Designing a nanobody against a Pseudonocardia LytTR domain protein

The target is a LytTR family DNA-binding domain-containing protein from Pseudonocardia, possibly represented here by a single domain. Its binding site consists mostly of strands, with adjoining loops and part of a helix.

Target sequence: MLPVEAAGRTRYVRREDVRFVEAHGDYVRLHLPGGSHLVRIPLSRLEEHWDPHRFVRVHRSFLLHLPAVRELRSDAGGGLLAHTDAGDVPVSRRHARDLRDQLLAAATAGALDGHRAPDGDGPGSDRGRP

The binder is a nanobody of 118 residues, which starts as: QVQLVETGGGLVQPGGSLKLSCAASGSTSGIDPMGWYRQAPGKQRELVATMLRIGSSFSEDSVKGRFTISRDNAKNTVYLQMNSLKPEDTAVYYCNAHDDDDPDKEYWGQGTQVTVSS

Co-folded model of the target and the binder:
């Protein structure tokens, strides 16, 4: 649970509900399907604490929750976007290969744990699955 | 190497408007985000606004509703439209840009003076 200050009250955001984090200076915007929350914390601090929980840095300004990825898309400039139900996340060139490998590893681990059978999933696919 | 060149500063009356531009040149393919900071005499440099290539932006509370950041990705140029200017907005405005991969690669322009005075 992450405390978020809004309108004179403390609200709690479950880490598991966050799809991605967007940084602006010392602020981050936590993106959920129902909206976003602004929190004053450096992205690097959040990255350090959330690394064990399948959040990965994919851009200097973005931290991505791997289970939130619905698909990978190309943008108009040839860059990579990770699509979530809370929005699109740019993936820098240096992170693109690692992201694909991490998504494949997460999908394989889920299948071995009996979490999700890969029905209709073709061998060698590097697409993320919603 | 990336160079940032700001233009559009000047002297303006309270209530007036200015539009700042910042063009990035050099090895610009990995530049994201871009934005604006300002520094008034005797104060620390403060964030004004930032914009990601995908169009998401952030503006400091003191300028929300008055300043609008925009970006032309094809020209590697970021703009700051400043409306309803106040004497408190008087500062040197600096363009800032980051490499989207390397946290140590940060670039600054030389700054452009904005003076709001009657």

Both chains are numbered sequentially, so binder positions follow no antibody numbering scheme. Every structure and outcome here is computed, and nothing rests on a binding measurement.

In the starting model, the binder's second hypervariable loop, CDR2, lies against the target's strands around E22, H24, Y27 and F62. CDR1 reaches target H59, while CDR3 meets target R60 and the stretch from S92 to H95.

Round 1. Against the starting design, the pair T50->I and D99->E likely loses on binding by a wide margin. Beforehand, binder T50 hydrogen-bonds to target H24, and binder D99 only grazes target R60. The variant cannot be placed reliably on the target, so its contacts are unknown. Isoleucine lacks the hydroxyl needed for that hydrogen bond, but this round cannot separate the two replacements. Neither is kept.

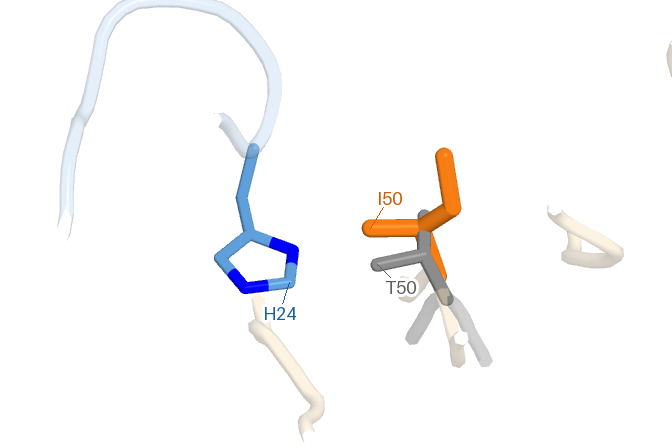
Binder T50->I is shown beside target H24, with the old side chain in gray, the new one in orange and the target in blue. Dashes in these pictures mark polar contacts in a single prediction; the text goes by what most predictions agree on, which may be fewer bonds.

Round 2. With F58->I, the binder is predicted to bind worse than the starting design, which stays in place. Binder F58, in CDR2, rests against target H24, Y27 and L38, and the variant yields no dependable pose. Isoleucine is also hydrophobic, so the loss suggests that this partly aromatic patch needs the reach and flat face of a ring.

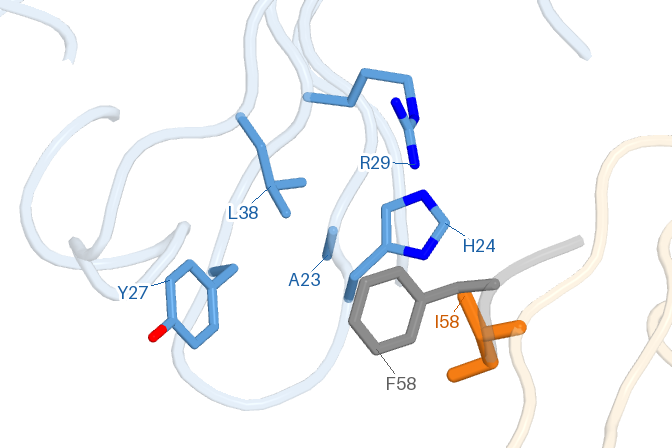
Binder F58->I is shown with target A23, H24, Y27, R29 and L38.

Round 3. The predicted affinity with L52->T falls far below that of the starting design, and the replacement is dropped. Binder L52, also in CDR2, lies against target E22 and F62. Where the threonine variant would sit is uncertain. A smaller side chain bearing a hydroxyl is plausibly a poor partner for the nonpolar ring of target F62.

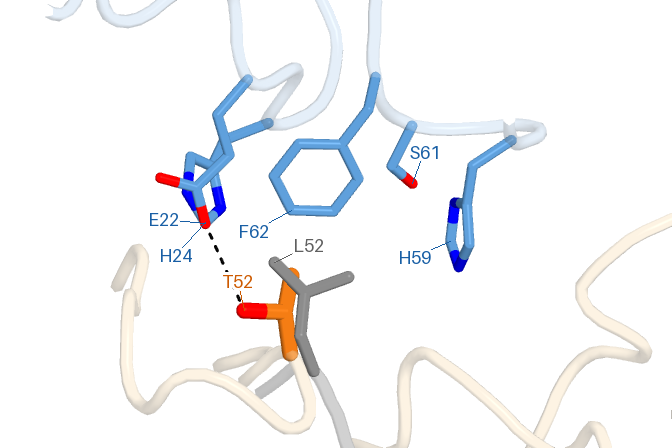
Binder L52->T is shown with target E22, H24, H59, S61 and F62.

Round 4. Against the starting design, F58->Y likely loses on binding, so phenylalanine stays. Tyrosine preserves the ring that meets target H24, Y27 and L38 and adds only a hydroxyl, yet no trustworthy complex emerges. That hydroxyl may lack room or a hydrogen-bond partner. Together with round 2, this points to a preference for a plain, nonpolar ring.

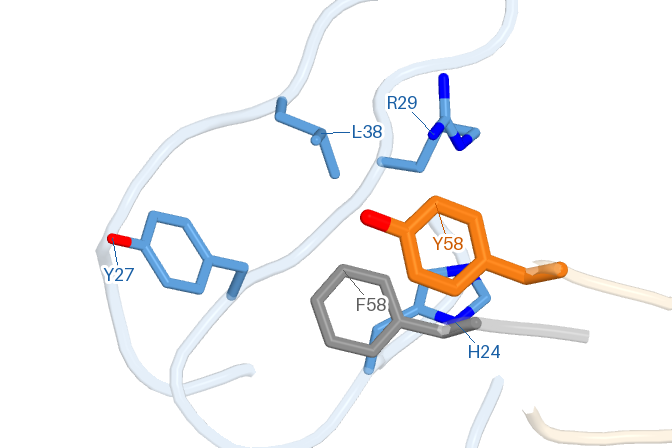
Binder F58->Y is shown with target H24, Y27, R29 and L38.

Round 5. With H98->F, the binder is expected to bind better, and this becomes the best design so far. Binder H98, in CDR3, both hydrogen-bonds to target R60 and leans against it. Phenylalanine gives up the bond and keeps the close contact. Arginine's flat, charged tip and aliphatic stem both pair well with aromatic rings, which may more than repay the lost bond.

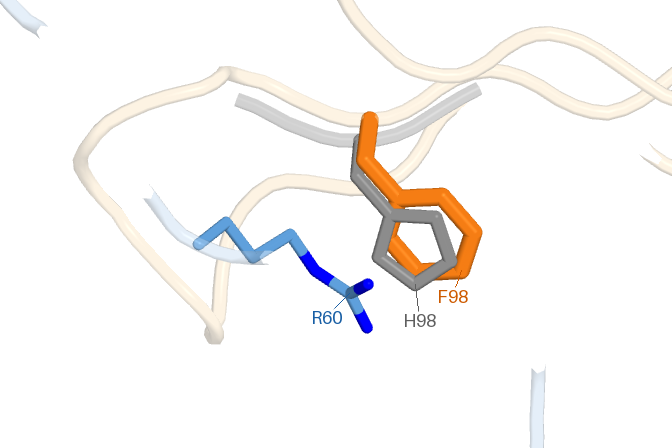
Binder H98->F is shown beside target R60.

Round 6. The modelled affinity with S57->P and F58->Y trails far behind that of the best design so far, and both are discarded. Binder S57 uses its backbone to hydrogen-bond to target R29, while binder F58 covers target H24, Y27 and L38. The variant's placement is unreliable. Proline restricts the backbone and removes its amide hydrogen, which could disturb this stretch, but its share of the loss is unclear because the tyrosine is already unfavorable alone.

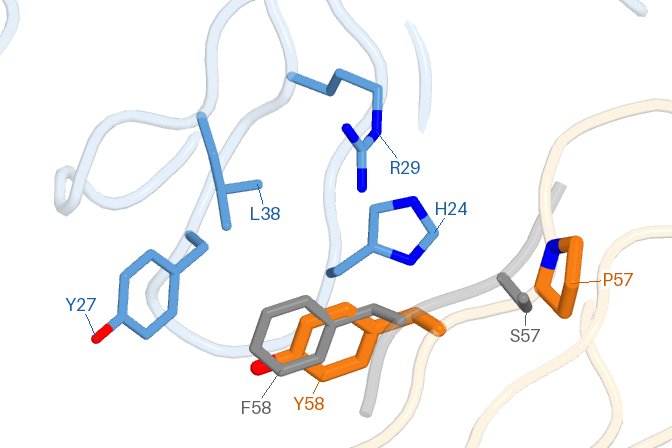
Binder S57->P and F58->Y are shown with target H24, Y27, R29 and L38.

Round 7. Against the best design so far, S56->K likely loses on binding and is set aside. Binder S56 hydrogen-bonds to target E22. Lysine might seem a natural partner for that glutamate, but there is no credible pose to support a salt bridge. Its long, charged side chain may be difficult to accommodate in this part of the interface.

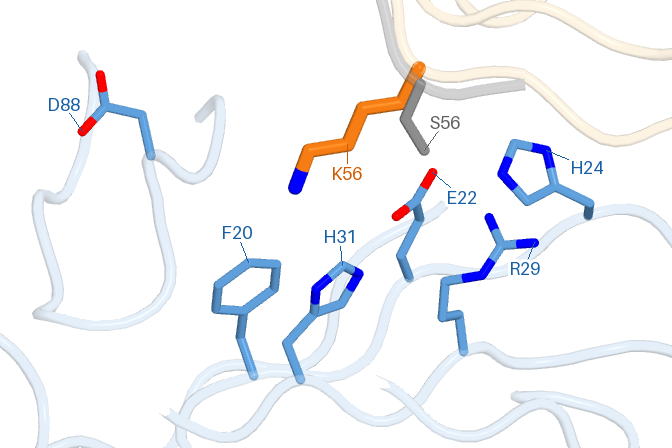
Binder S56->K is shown with target F20, E22, H24, R29, H31 and D88.

Round 8. With S56->Y and S57->T, the binder ends up with better predicted binding, and both are carried forward. In place of serine's bond to target E22, binder Y56 nestles among target F20, E22, H31 and F62 and hydrogen-bonds to the backbone of target D88. Binder T57 keeps the backbone bond to target R29, and binder P33 gains contact with target R60. A ring filling an aromatic-rich patch is an appealing explanation, although this round alone cannot divide the credit.

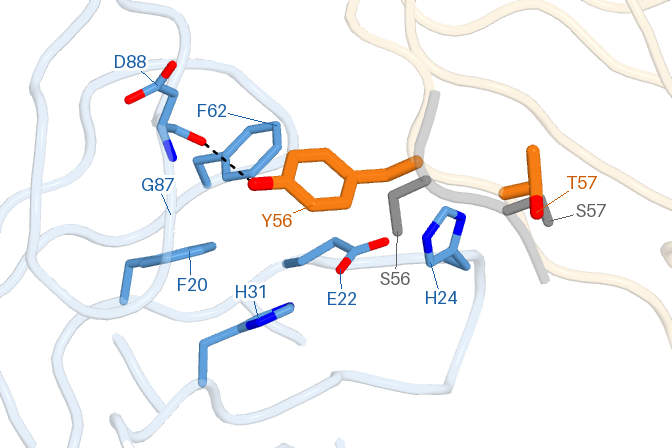
Binder S56->Y and S57->T are shown with target F20, E22, H24, H31, F62 and D88.

Round 9. The computed affinity with D99->E is far below that of the best design so far, so aspartate stays. Binder D99 only brushes target R60, and glutamate finds no lasting partner. Elsewhere, binder D32 loses its hold on target H59, binder P33 leaves target R60, and binder D101 gains bonds to target H59 and the R60 backbone. The extra methylene may reshape CDR3 at the expense of CDR1. This replacement could also account for the loss in round 1, leaving the effect of T50->I unknown.

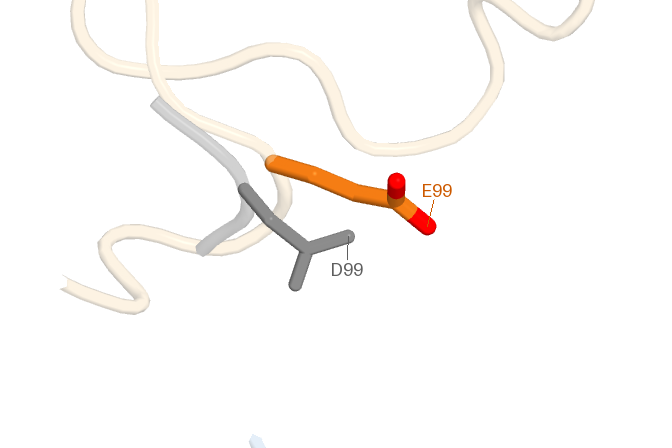
Binder D99->E is shown with the old binder laid onto the new pose and no target residue near enough to draw.

Round 10. Against the best design so far, the pair S29->G and Y56->K likely loses heavily on binding, and neither is kept. Binder S29, in CDR1, hydrogen-bonds to target R93, and binder Y56 occupies the patch around target F20, H31 and F62. The new arrangement cannot be determined with confidence. Glycine removes a hydroxyl and loosens the backbone, while lysine trades a ring for a flexible charge, so either could contribute.

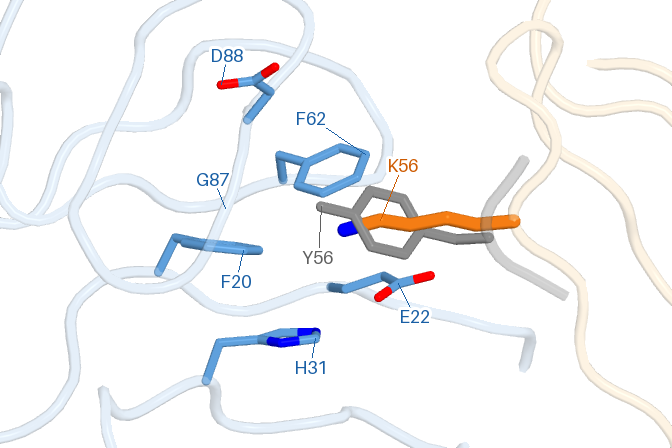
Binder Y56->K is shown with target F20, E22, H31, F62, G87 and D88.

Round 11. With D101->N, the binder is predicted to bind far worse, and the replacement is rejected. Binder D101, in CDR3, sits against target S92 and R94, hydrogen-bonding to the serine and to the arginine's backbone. The variant adopts a different pose, in which N101 merely skims target R15 and H53. Asparagine has nearly the same shape but no charge, which suggests that a negative group matters at this arginine-rich start of the target helix.

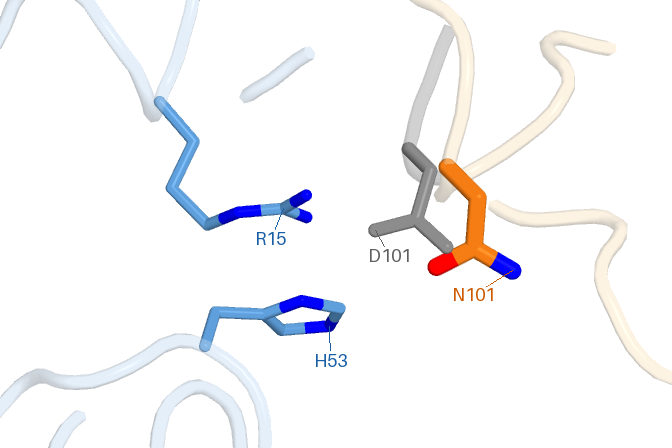
Binder D101->N is shown with target R15 and H53, with the old binder laid onto the new pose.

Round 12. The predicted affinity conferred by T50->Q exceeds that of the best design so far, and glutamine is adopted. By this stage, binder T50 makes only glancing contact with target H24. Q50 both hydrogen-bonds to that histidine and lies against it, and binder framework residue L47 also comes into contact with it. The longer polar side chain probably spans a gap that threonine struggles to bridge.

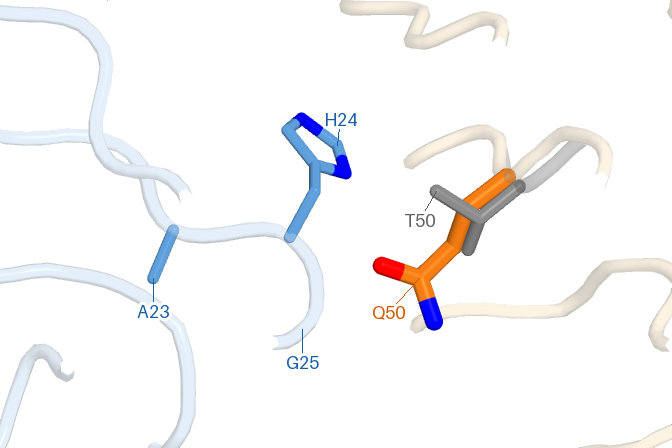
Binder T50->Q is shown with target A23, H24 and G25.

Round 13. Against the best design so far, Y56->V likely loses a great deal of binding strength, so tyrosine remains. Binder Y56 touches target F20, E22, H31 and F62 and bonds to the target D88 backbone, whereas the valine variant has no convincing pose. Valine is probably too short to span this patch, and it has no hydroxyl. This single replacement supports the importance of the tyrosine introduced in round 8.

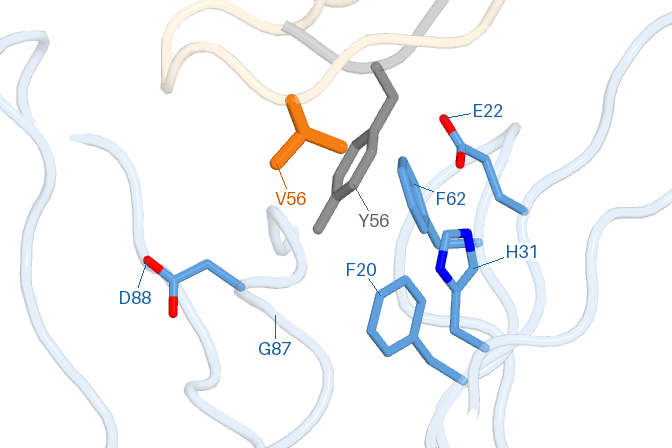
Binder Y56->V is shown with target F20, E22, H31, F62, G87 and D88.

Round 14. With L52->I, the binder is modelled as binding better, giving a new best design so far. Binder L52 now contacts only target F62, while isoleucine reaches target H24 as well. Elsewhere, binder D101 loses its close packing with target S92. Since leucine and isoleucine are isomers, the gain presumably comes from shape, with a branch nearer the backbone fitting this spot better.

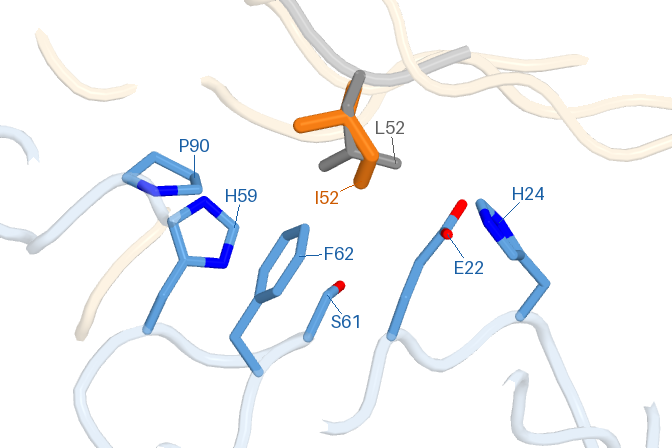
Binder L52->I is shown with target E22, H24, H59, S61, F62 and P90.

Round 15. The expected affinity with D101->E roughly equals that of the best design so far, which keeps its aspartate. Binder D101 hydrogen-bonds to target S92, H95 and the R94 backbone and rests against R94. Glutamate retains only that last contact. Set beside the asparagine result, the tie suggests that negative charge counts for more here than those particular hydrogen bonds.

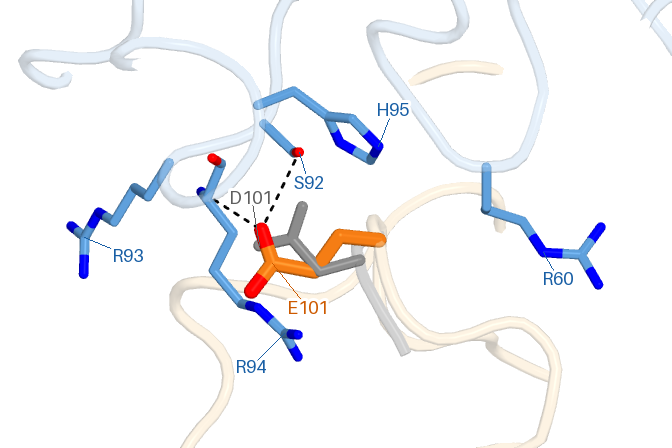
Binder D101->E is shown with target R60, S92, R93, R94 and H95.

Round 16. Against the best design so far, T57->H likely ties on binding and is not carried forward. Both residues bond to target R29 through the binder backbone, which may explain the tolerance. Elsewhere, binder D100 gains a bond to the target R60 backbone and binder P103 meets target R94. Meanwhile, binder P33 leaves target R60, and binder D101 loses its bonds to target S92 and the R94 backbone. These shifts may roughly cancel.

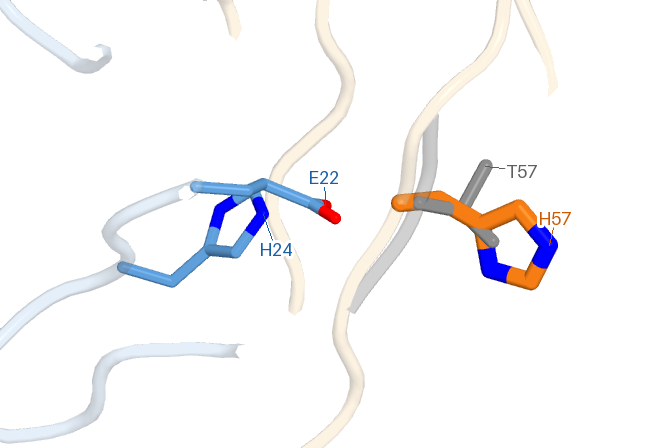
Binder T57->H is shown with target E22 and H24.

Round 17. With I52->V, the binder is predicted to bind about as well as before, and isoleucine is retained. Valine keeps the contact with target F62 but loses the one with target H24, so that extra contact does not readily explain round 14. Like isoleucine, valine is nonpolar and branches at the beta carbon. Leucine lacks that branch and threonine is polar, so a preference for both properties together fits every residue tried here.

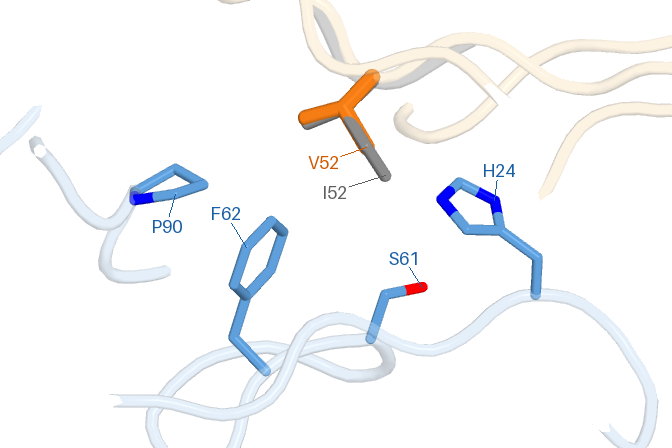
Binder I52->V is shown with target H24, S61, F62 and P90.

The best design overall comes from round 14. It carries T50->Q, L52->I, S56->Y, S57->T and H98->F, and is predicted to bind far better than the starting design, with a confidently modelled interface.

Final sequence: QVQLVETGGGLVQPGGSLKLSCAASGSTSGIDPMGWYRQAPGKQRELVAQMIRIGYTFSEDSVKGRFTISRDNAKNTVYLQMNSLKPEDTAVYYCNAFDDDDPDKEYWGQGTQVTVSS

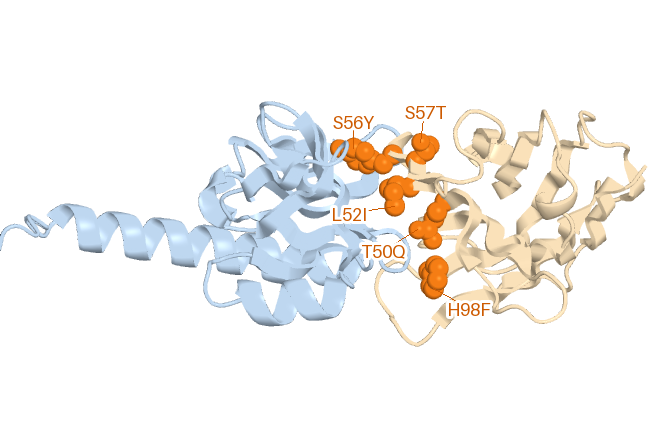
The whole final complex is shown with the target in pale blue, the binder in pale orange and the side chains that differ from the start as orange spheres.

Along the target's strands, the predictions favor a closely fitted CDR2. Binder position 50 does best with glutamine, whose polar end reaches target H24, and position 52 with isoleucine or valine against target F62. Tyrosine is preferred at binder position 56, among target F20, E22, H31 and F62, and phenylalanine at 58, against target H24, Y27 and L38. Binder position 57 meets target R29 through its backbone and accepts threonine or histidine.

In CDR3, the predictions favor phenylalanine at 98 against target R60, aspartate at 99, apparently to support the loop, and an acidic residue at 101 beside target R94. Other parts of the modelled interface remain untested by replacement. These include binder D32 with target H59, binder R53 in a salt bridge with target D75, binder I54 against target L81, D88 and P90, and binder D100 with target H59, R60 and S92.

The binder choices that the predictions disfavor are threonine at 52, lysine or valine at 56, isoleucine or tyrosine at 58, glutamate at 99 and asparagine at 101. Glycine at 29, isoleucine at 50 and proline at 57 call for caution, though each appears only alongside another unfavorable replacement. Even a conservative replacement can carry a large predicted cost against this target, so shape and charge both need to suit the position.